An antibody Fv against a high-potential iron-sulfur protein

The surface this antibody Fv covers on its target, a high-potential iron-sulfur protein from Pseudomonadota, is mostly loop. It takes in a stretch rich in alanine and proline, a short helical segment, and a patch of valine and leucine with polar neighbours. Every structure and binding effect discussed here is computed, and none is measured.

Target sequence: MDSTPPPSTDSAVQDSSPAPSAESAAPAAPAKVSQASVQYQIQPKGEQKCGNCVNFIAESNTCKVVDGQISPEGWCTLWAQKA

Starting design: VH: QVQLQESGPGLVKPSETLSLTCTVSGGSIDSSLYFWGWIRQPPGKGLEWIGSIYGGRNTYYNPSLKSRVTISVDTSKNQFSLKMNSMTAADTAVYYCARLQLFGGASPDAGLEIFPSYWGQGTLVTVSS VL: QSALTQPPSVSGAPGQRVAISCTGSSANTGDINNIHWYQQLPRTAPKLLIYGNSNRPSGVPDRFSGSQSGTSASLVITGLQPEDEADYFCQSFDSDNFIFVFGTGTKVTVL

A model of the two together, with the target as the first chain:
């Protein structure tokens, strides 16, 4: 009478320690940072503004890296020139 | 998975310029989610941040090294580079490149945090006559 | 230069608990809100161990934990294993001056 053991319900393998020394540990995917943490302002800084920033998403007036709604005329410390 | 690899000379004469390149694979140097940085470690000693670059041209340097350091990006090769002028014996170290990740606090008073999440394996640079 | 100060070394027997402090200068910086920790095994690159005081990346054993209070942070290793023998560094970021600060480093010896 051959019976297999019941199937395990351990579908959530979470802490398998196959982190080989050659592979860096991975933090959680990046969350957007707060506007306060990057000194967001509603006016430009000189010629720099969200509207000409690489991070600006024009369709929604949002930013790839900063949380919340932002103005195309705004600015923060993570401003980077759009190529 | 992103990987970073340093390349460049292992031996540099005093007063000359060090040039190192970091080649990024499994990810894009163009990603504006990350800063890209250089960190060094003299043999048997601690870690010292040299500088970083964001968005292809925004550079940030350790004030103690700023006068002789330049970091740049070559997007066509998926690489970023370090040049350090006027090398001396005190600059002998293992040089690491790293991808730096953003982290923002939950509190309105918390500032932006940036930390190296992935490191290259390092390359020893010896400064000797 | 201003730095994060760590004890030069700590030691423990297998299975024991060790703690590594990381203390910032209150004269030069404000409170340290978030501390990141790195493990450097002998002759290898540093590897991220803890970020944001207490967040453990996937693949890091749960015997490693971090906490922070005021100008001081702590990394705790419980159930110490021989492979935990390494150098450990804390790190903070000074966002006002855009400066990365690494701790002085702690060698953990497993007896």
């Amino acid at each position: 009478m051959d019976s297999t053991p019941p199937p395990s319900t351990d579908s959530a393998v979470q802490d398998s320690s196959p982190a080989p020394s050659a592979e860096s540990a991975a933090p959680a995917a990046p969350a957007k940072v707060s506007q306060a943490s990057v000194q967001y302002q509603i006016q430009p800084k000189g010629e720099q503004k969200c509207g000409n920033c690489v991070n600006f998403i024009a369709e929604s007036n949002t930013c790839k890296v900063v949380d919340g709604q932002i103005s195309p005329e705004g600015w923060c410390t993570l401003w980077a020139q759009k190529a | 998975q992103v990987q970073l690899q340093e390349s460049g000379p292992g031996l540099v004469k005093p007063s000359e310029t060090l040039s190192l390149t970091c080649t990024v694979s499994g990810g894009s140097i163009d990603s504006s989610l990350y800063f890209w940085g250089w960190i060094r470690q003299p043999p048997g000693k601690g870690l010292e941040w040299i500088g970083s670059i964001y968005g292809g041209r925004n550079t940030y340097y350790n004030p103690s090294l700023k006068s002789r350091v330049t970091i740049s990006v070559d997007t066509s090769k998926n690489q970023f580079s370090l040049k350090m002028n006027s090398m001396t014996a005190a600059d002998t170290a293992v040089y690491y490149c790293a991808r730096l990740q953003l982290f923002g606090g939950a509190s309105p008073d918390a500032g932006l945090e940036i930390f190296p999440s992935y490191w290259g394996q390092g390359t020893l640079v010896t400064v000797s006559s | 230069q201003s730095a994060l100060t760590q004890p030069p070394s700590v030691s423990g027997a297998p299975g024991q608990r060790v703690a590594i402090s990381c203390t910032g200068s209150s004269a030069n910086t404000g409170d340290i809100n978030n501390i990141h920790w790195y493990q450097q095994l002998p002759r290898t690159a540093p590897k991220l161990l803890i970020y944001g005081n207490s967040n453990r990346p996937s693949g890091v054993p749960d015997r490693f934990s971090g906490s922070q209070s005021g100008t001081s942070a702590s990394l705790v290793i419980t159930g110490l294993q021989p492979e935990d023998e390494a150098d450990y560094f804390c790190q903070s970021f000074d966002s006002d001056n855009f400066i990365f600060v690494f701790g002085t480093g702690t060698k953990v010896t497993v007896l």

Residues are numbered sequentially along each chain, not by an antibody scheme. Binder residues carry the label VH or VL, and unlabelled residues belong to the target.

At the start, VH Phe35, Tyr54, Leu102 and Leu112 gather around the target's Leu78. VH Ser32 and Tyr54 hydrogen-bond to Asn55, and VH Arg57 to Gln81, while VH Asn58, Gln101 and Leu112 bond to target backbone. Each round alters the best design so far, called the reference, and is compared with it.

In the first round, VH G104D is predicted to leave binding essentially unchanged. The glycine, in CDR-H3, only grazes Val33. Aspartate rests against Val33 and Ser34 and hydrogen-bonds to Ser37 and the Ser34 backbone. These bonds may only repay the cost of stripping water from a carboxylate. The starting design remains the reference.

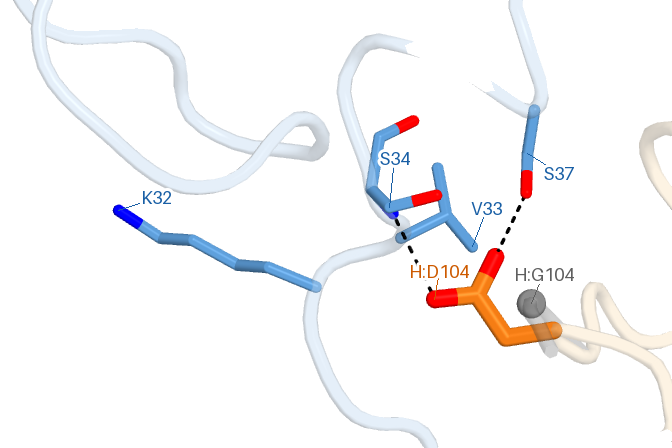
VH G104D beside Val33, Ser34 and Ser37, with the old side chain gray, the new one orange and target residues blue. Dashes in these pictures mark polar contacts in a single prediction; the discussion ignores those that don't recur across predictions.

From what the model says, VH S32R with VH Y118H likely diminishes binding greatly. In CDR-H1, arginine trades the serine's hydrogen bond to Asn55 for packing against Val54 and Asn55, and brings a positive charge close to Lys64. The histidine, like the tyrosine before it, hardly reaches the target. VH Arg57 also loses its bond to Gln81, and VH Leu102 leaves Val65. Charge repulsion is a plausible cause, though neither substitution is tested alone.

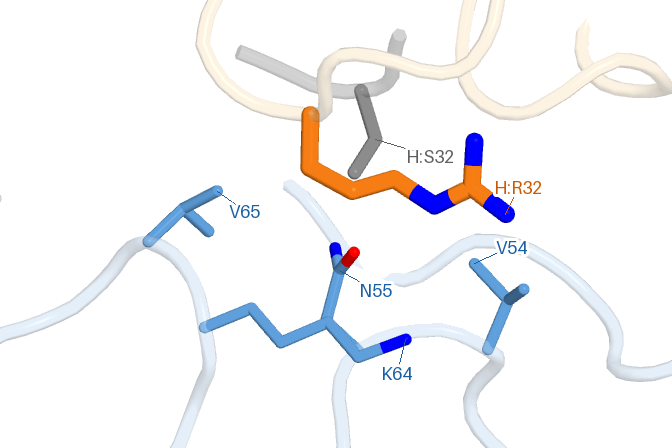
VH S32R with Val54, Asn55, Lys64 and Val65.

Next come VH S32D and VH G104A; relative to the reference, predicted binding deteriorates sharply. Aspartate forms a salt bridge with Lys64 but gives up the bond to Asn55, while alanine settles against Val33. Repulsion therefore cannot explain both results at position 32. Both variants lose the serine's hydrogen bond, which suggests that it matters, although each carries a second change.

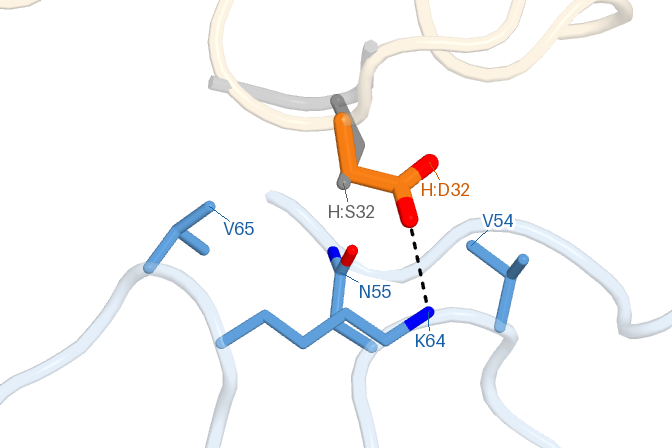
VH S32D with Val54, Asn55, Lys64 and Val65.

Against the reference, the VH Q101Y variant loses on predicted affinity. This CDR-H3 glutamine hydrogen-bonds to the Ala28 backbone. Tyrosine keeps that bond, adds one to the Ala29 backbone and lies against Pro27 and Pro30, but VH Leu102 comes away from Val65. The ring may gain its contacts at the expense of its neighbour's fit.

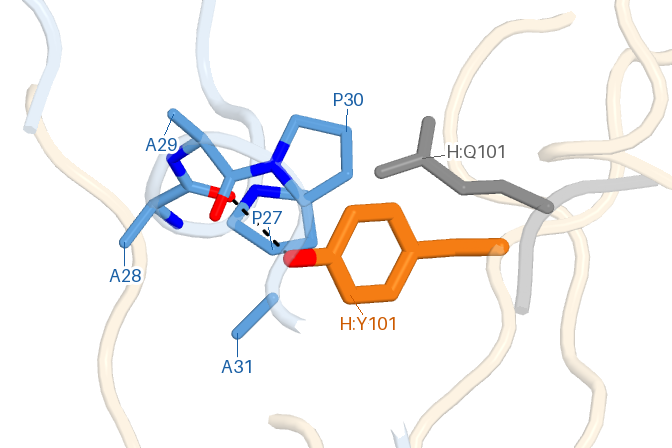
VH Q101Y along the target loop from Pro27 to Ala31.

Here VH Y118F is examined. Modelled binding is about the same with it. Tyrosine only brushes Ala26, whereas phenylalanine packs against Ala26 and Pro27. A nonpolar ring suits these residues, but contact at this edge seems to add little, and the substitution is not kept.

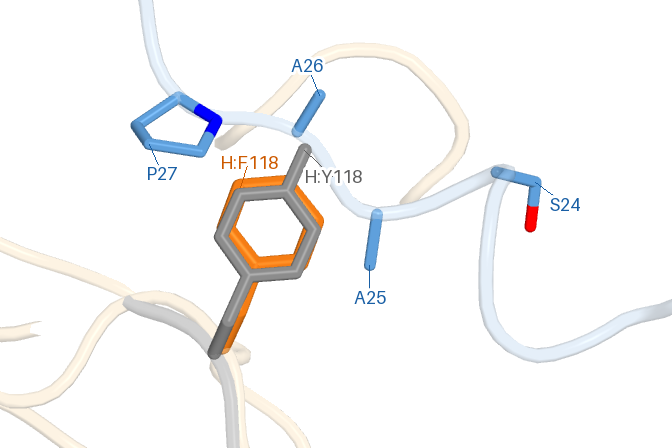
VH Y118F near Ser24, Ala25, Ala26 and Pro27.

VH Y54L together with VL Y51I is predicted to weaken binding greatly. The CDR-H2 tyrosine bonds to Asn55 and covers Leu78 and Ala80; leucine does neither and merely skims Val65. The VL framework position loses its faint contact with Ala28. The binder shifts, gaining some contacts but breaking those of VH Ser32 with Asn55, VH Arg57 with Gln81 and VH Leu102 with Val65. The VH change removes more, so it is the likelier cause.

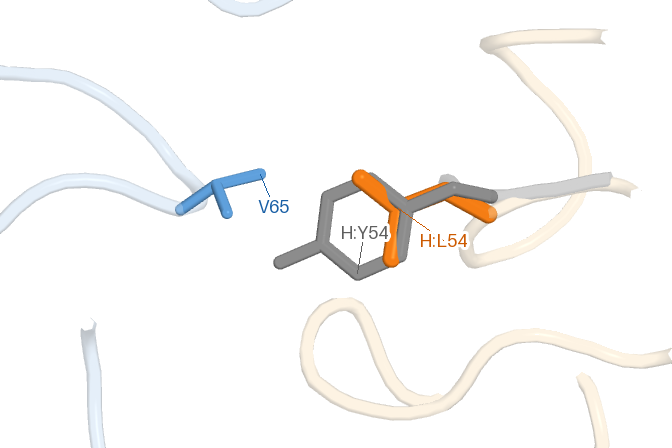
VH Y54L near Val65, with the old binder superimposed on the new pose.

According to the model, VH Y54R likely diminishes binding severely. The variant cannot be placed on the target with confidence, so there are no new contacts to read. This round does isolate position 54. Tyrosine offers a flat ring for Leu78 and Ala80 and a hydroxyl for Asn55, a combination that a flexible, charged arginine presumably cannot supply.

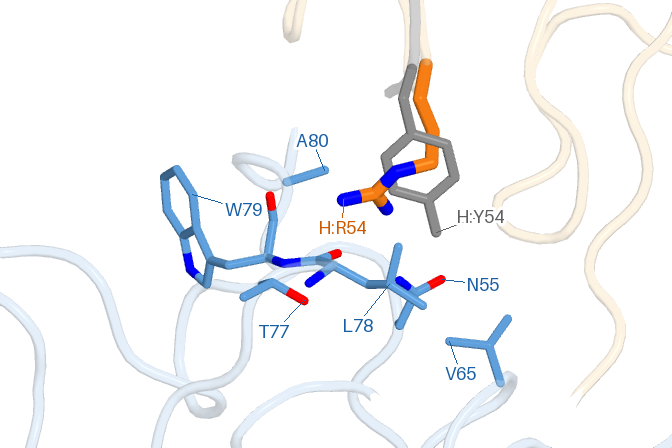
VH Y54R, superimposed on the earlier design's pose, with Asn55, Val65 and Thr77 through Ala80.

With VH G111F and VH F115T, predicted binding deteriorates relative to the reference. Phenylalanine meets Ser37 as lightly as glycine does, and threonine just reaches Pro27 from a position that had no stable contact. The binder moves and gains contacts with Ser34, Gln39 and Thr77, but VH Leu112 loses its backbone bond to Ser37 and VH Leu102 leaves Val65. The substitutions may act by reshaping CDR-H3.

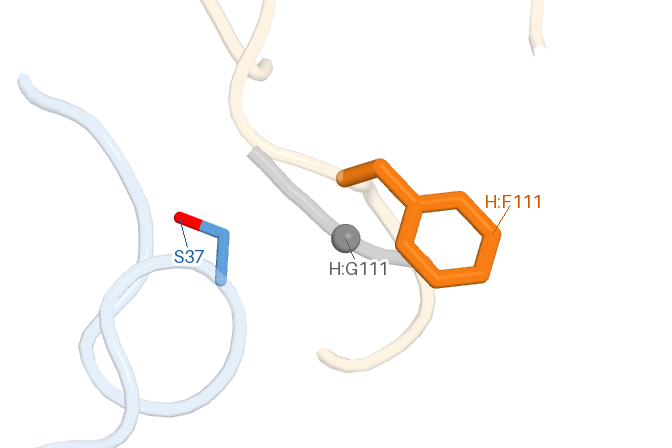
VH G111F beside Ser37.

The variant carrying VH F103Y and VL Y51I loses to the reference on computed affinity. Either ring at VH position 103 only grazes Val33. The VL isoleucine packs against Pro27 in place of the tyrosine's light touch on Ala28, and the binder shifts. These contacts do not explain the loss.

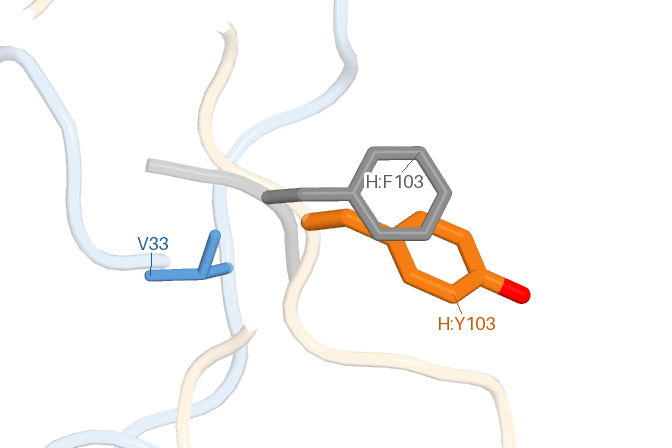
VH F103Y beside Val33.

Here VH Y54V, VH G105R and VL S58L are examined together. Predicted binding is greatly diminished, and no reliable bound arrangement emerges. In the reference, VH Gly105 has no lasting contact and VL Ser58 only brushes Ala25 and Ala26. Losing the ring and hydroxyl of VH Tyr54 would fit the earlier rounds, but the three effects cannot be separated.

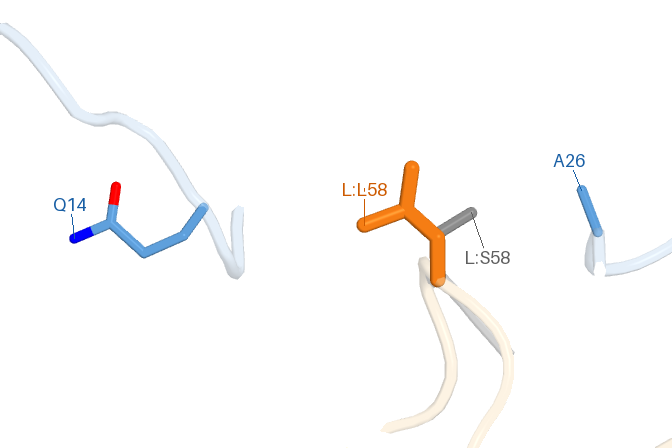
VL S58L, superimposed on the earlier design's pose, with Gln14 and Ala26.

Combining VH L33I, VH Q101P and VH L112P is predicted to weaken binding drastically. The model finds no convincing placement. VH Leu33 lies loosely by Lys64 and Val65, but the other two positions hold more: VH Gln101 bonds to Ala28, and VH Leu112 packs against Val33, Val38 and Leu78 while pairing backbones with Ser37. Proline has no amide hydrogen and restricts the backbone, so it may well distort CDR-H3.

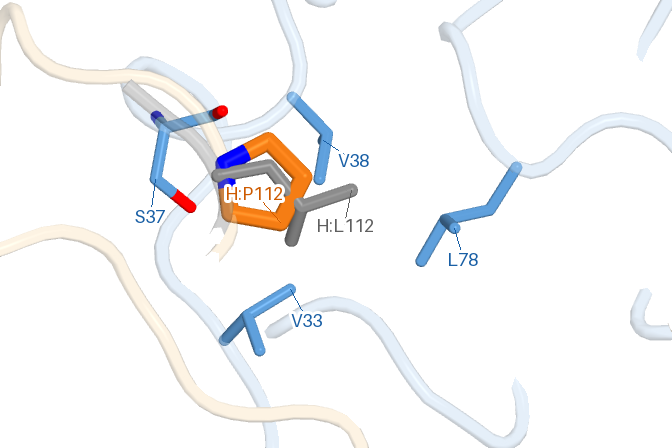
VH L112P with Val33, Ser37, Val38 and Leu78.

From what the model says, VH L33F likely enhances binding. Where leucine hardly reaches Lys64 and Val65, phenylalanine packs against Pro30, Ala31, Lys32 and Val65. The larger ring appears to fill the space between two target loops. As the binder shifts, VH Phe115 meets Pro27 and VL Lys47 meets Ala22, while VH Leu112 releases Val38. This variant becomes the reference.

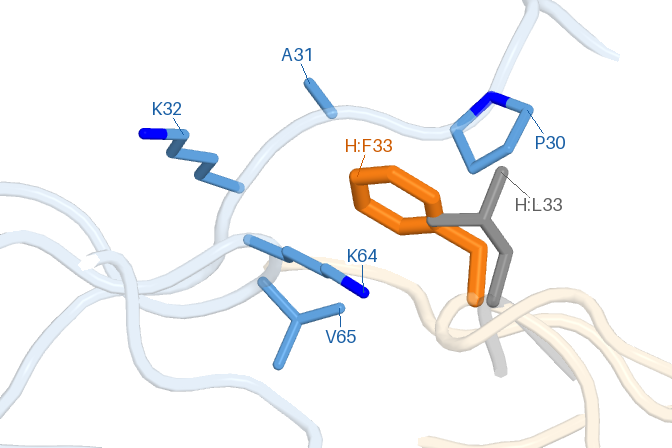
VH L33F with Pro30, Ala31, Lys32, Lys64 and Val65.

Next are VH F33M and VH N58L; relative to the new reference, predicted binding deteriorates steeply. Methionine keeps Pro30, Ala31 and Val65 but misses Lys32. Leucine reaches Leu78, yet its side chain cannot replace the asparagine's hydrogen bond to the Trp79 backbone. Despite gains elsewhere, VH Tyr54 leaves Ala80 and VH Leu102 leaves Leu78. Either substitution, or both, could be responsible.

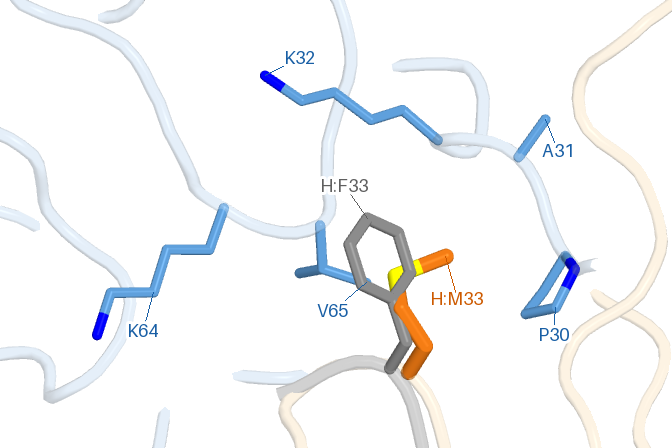
VH F33M with Pro30, Ala31, Lys32, Lys64 and Val65.

Against the reference, the variant with VH G55Q and VH G104D wins on predicted affinity. In CDR-H2, glutamine packs against Val54 and Ala80, where glycine only grazes Ala80. Aspartate again bonds to Ser37 and the Ser34 backbone. VH Arg57 gains contact with Ala80 and the Gln81 backbone, and VH Leu112 recovers Val38. Since the aspartate alone was neutral, it is tempting to credit the glutamine, but that test used a different reference. Both are carried forward.

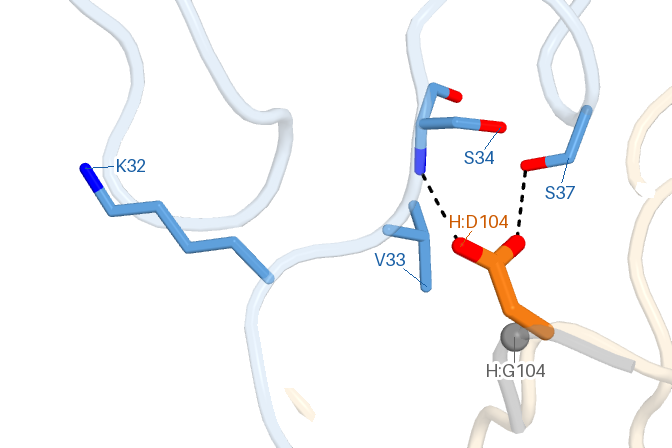
VH G104D with Lys32, Val33, Ser34 and Ser37.

Here VH S31D, VH L112F and VH I114V are examined. Modelled binding is enhanced by them. Positions 31 and 114 make no stable target contact before or after. Phenylalanine preserves the backbone bond to Ser37 and packs against Ser37, Val38 and Leu78. It gives up Val33, which VH Leu102 takes over, and VH Tyr54 comes off Leu78. A better hydrophobic fit is plausible, though the other two substitutions could contribute indirectly. All three are kept.

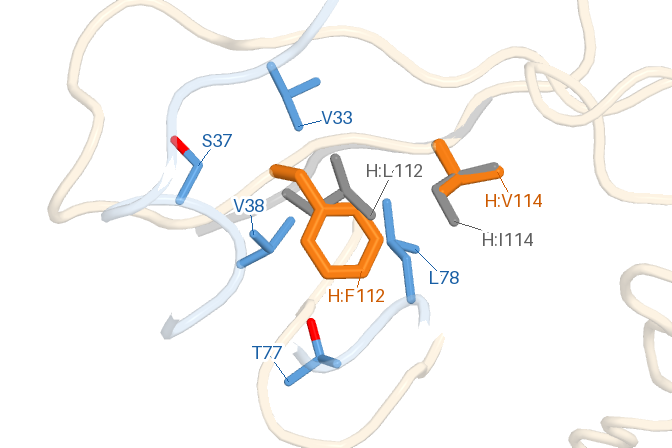
VH L112F and VH I114V with Val33, Ser37, Val38, Thr77 and Leu78.

That variant is the best overall, with a confidently modelled interface and predicted binding far better than at the start. It carries S31D, L33F, G55Q, G104D, L112F and I114V in VH, and VL is unchanged.

Final design: VH: QVQLQESGPGLVKPSETLSLTCTVSGGSIDDSFYFWGWIRQPPGKGLEWIGSIYQGRNTYYNPSLKSRVTISVDTSKNQFSLKMNSMTAADTAVYYCARLQLFDGASPDAGFEVFPSYWGQGTLVTVSS VL: QSALTQPPSVSGAPGQRVAISCTGSSANTGDINNIHWYQQLPRTAPKLLIYGNSNRPSGVPDRFSGSQSGTSASLVITGLQPEDEADYFCQSFDSDNFIFVFGTGTKVTVL

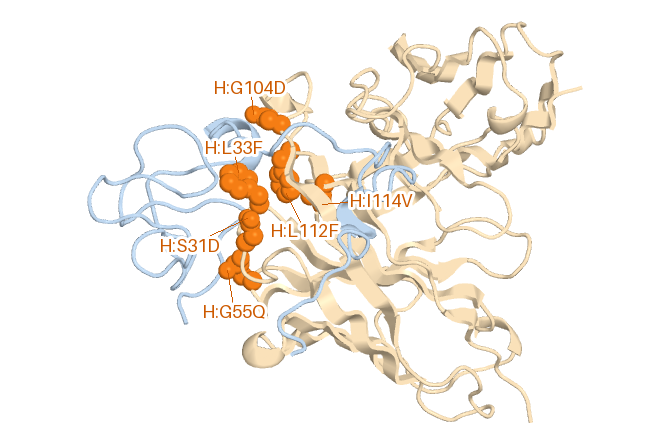
The final complex, with the target pale blue, the binder pale orange and side chains that differ from the start as orange spheres.

For this target, the predictions favor a hydrophobic centre ringed by hydrogen bonds. VH Phe35, Leu102 and Phe112 cover Leu78, and a phenylalanine at VH 33 spans Pro30 to Val65, the only gain traced to a single substitution. Around them, the predictions favor serine at VH 32 and tyrosine at VH 54 for Asn55, asparagine at VH 58 for the Trp79 backbone, and glutamine at VH 101 for the Ala28 backbone. Glutamine at VH 55 and aspartate at VH 104 are supported as a pair, while VL Tyr51 and Ser58 lie along the alanine- and proline-rich loop.

The predictions argue against replacing VH Tyr54 and, less directly, against charge at VH 32, proline at VH 101 or 112, and changes that pull VH Leu102 off Val65. They favor filling spare space while preserving existing bonds, since new contacts often fail to make up for those they displace.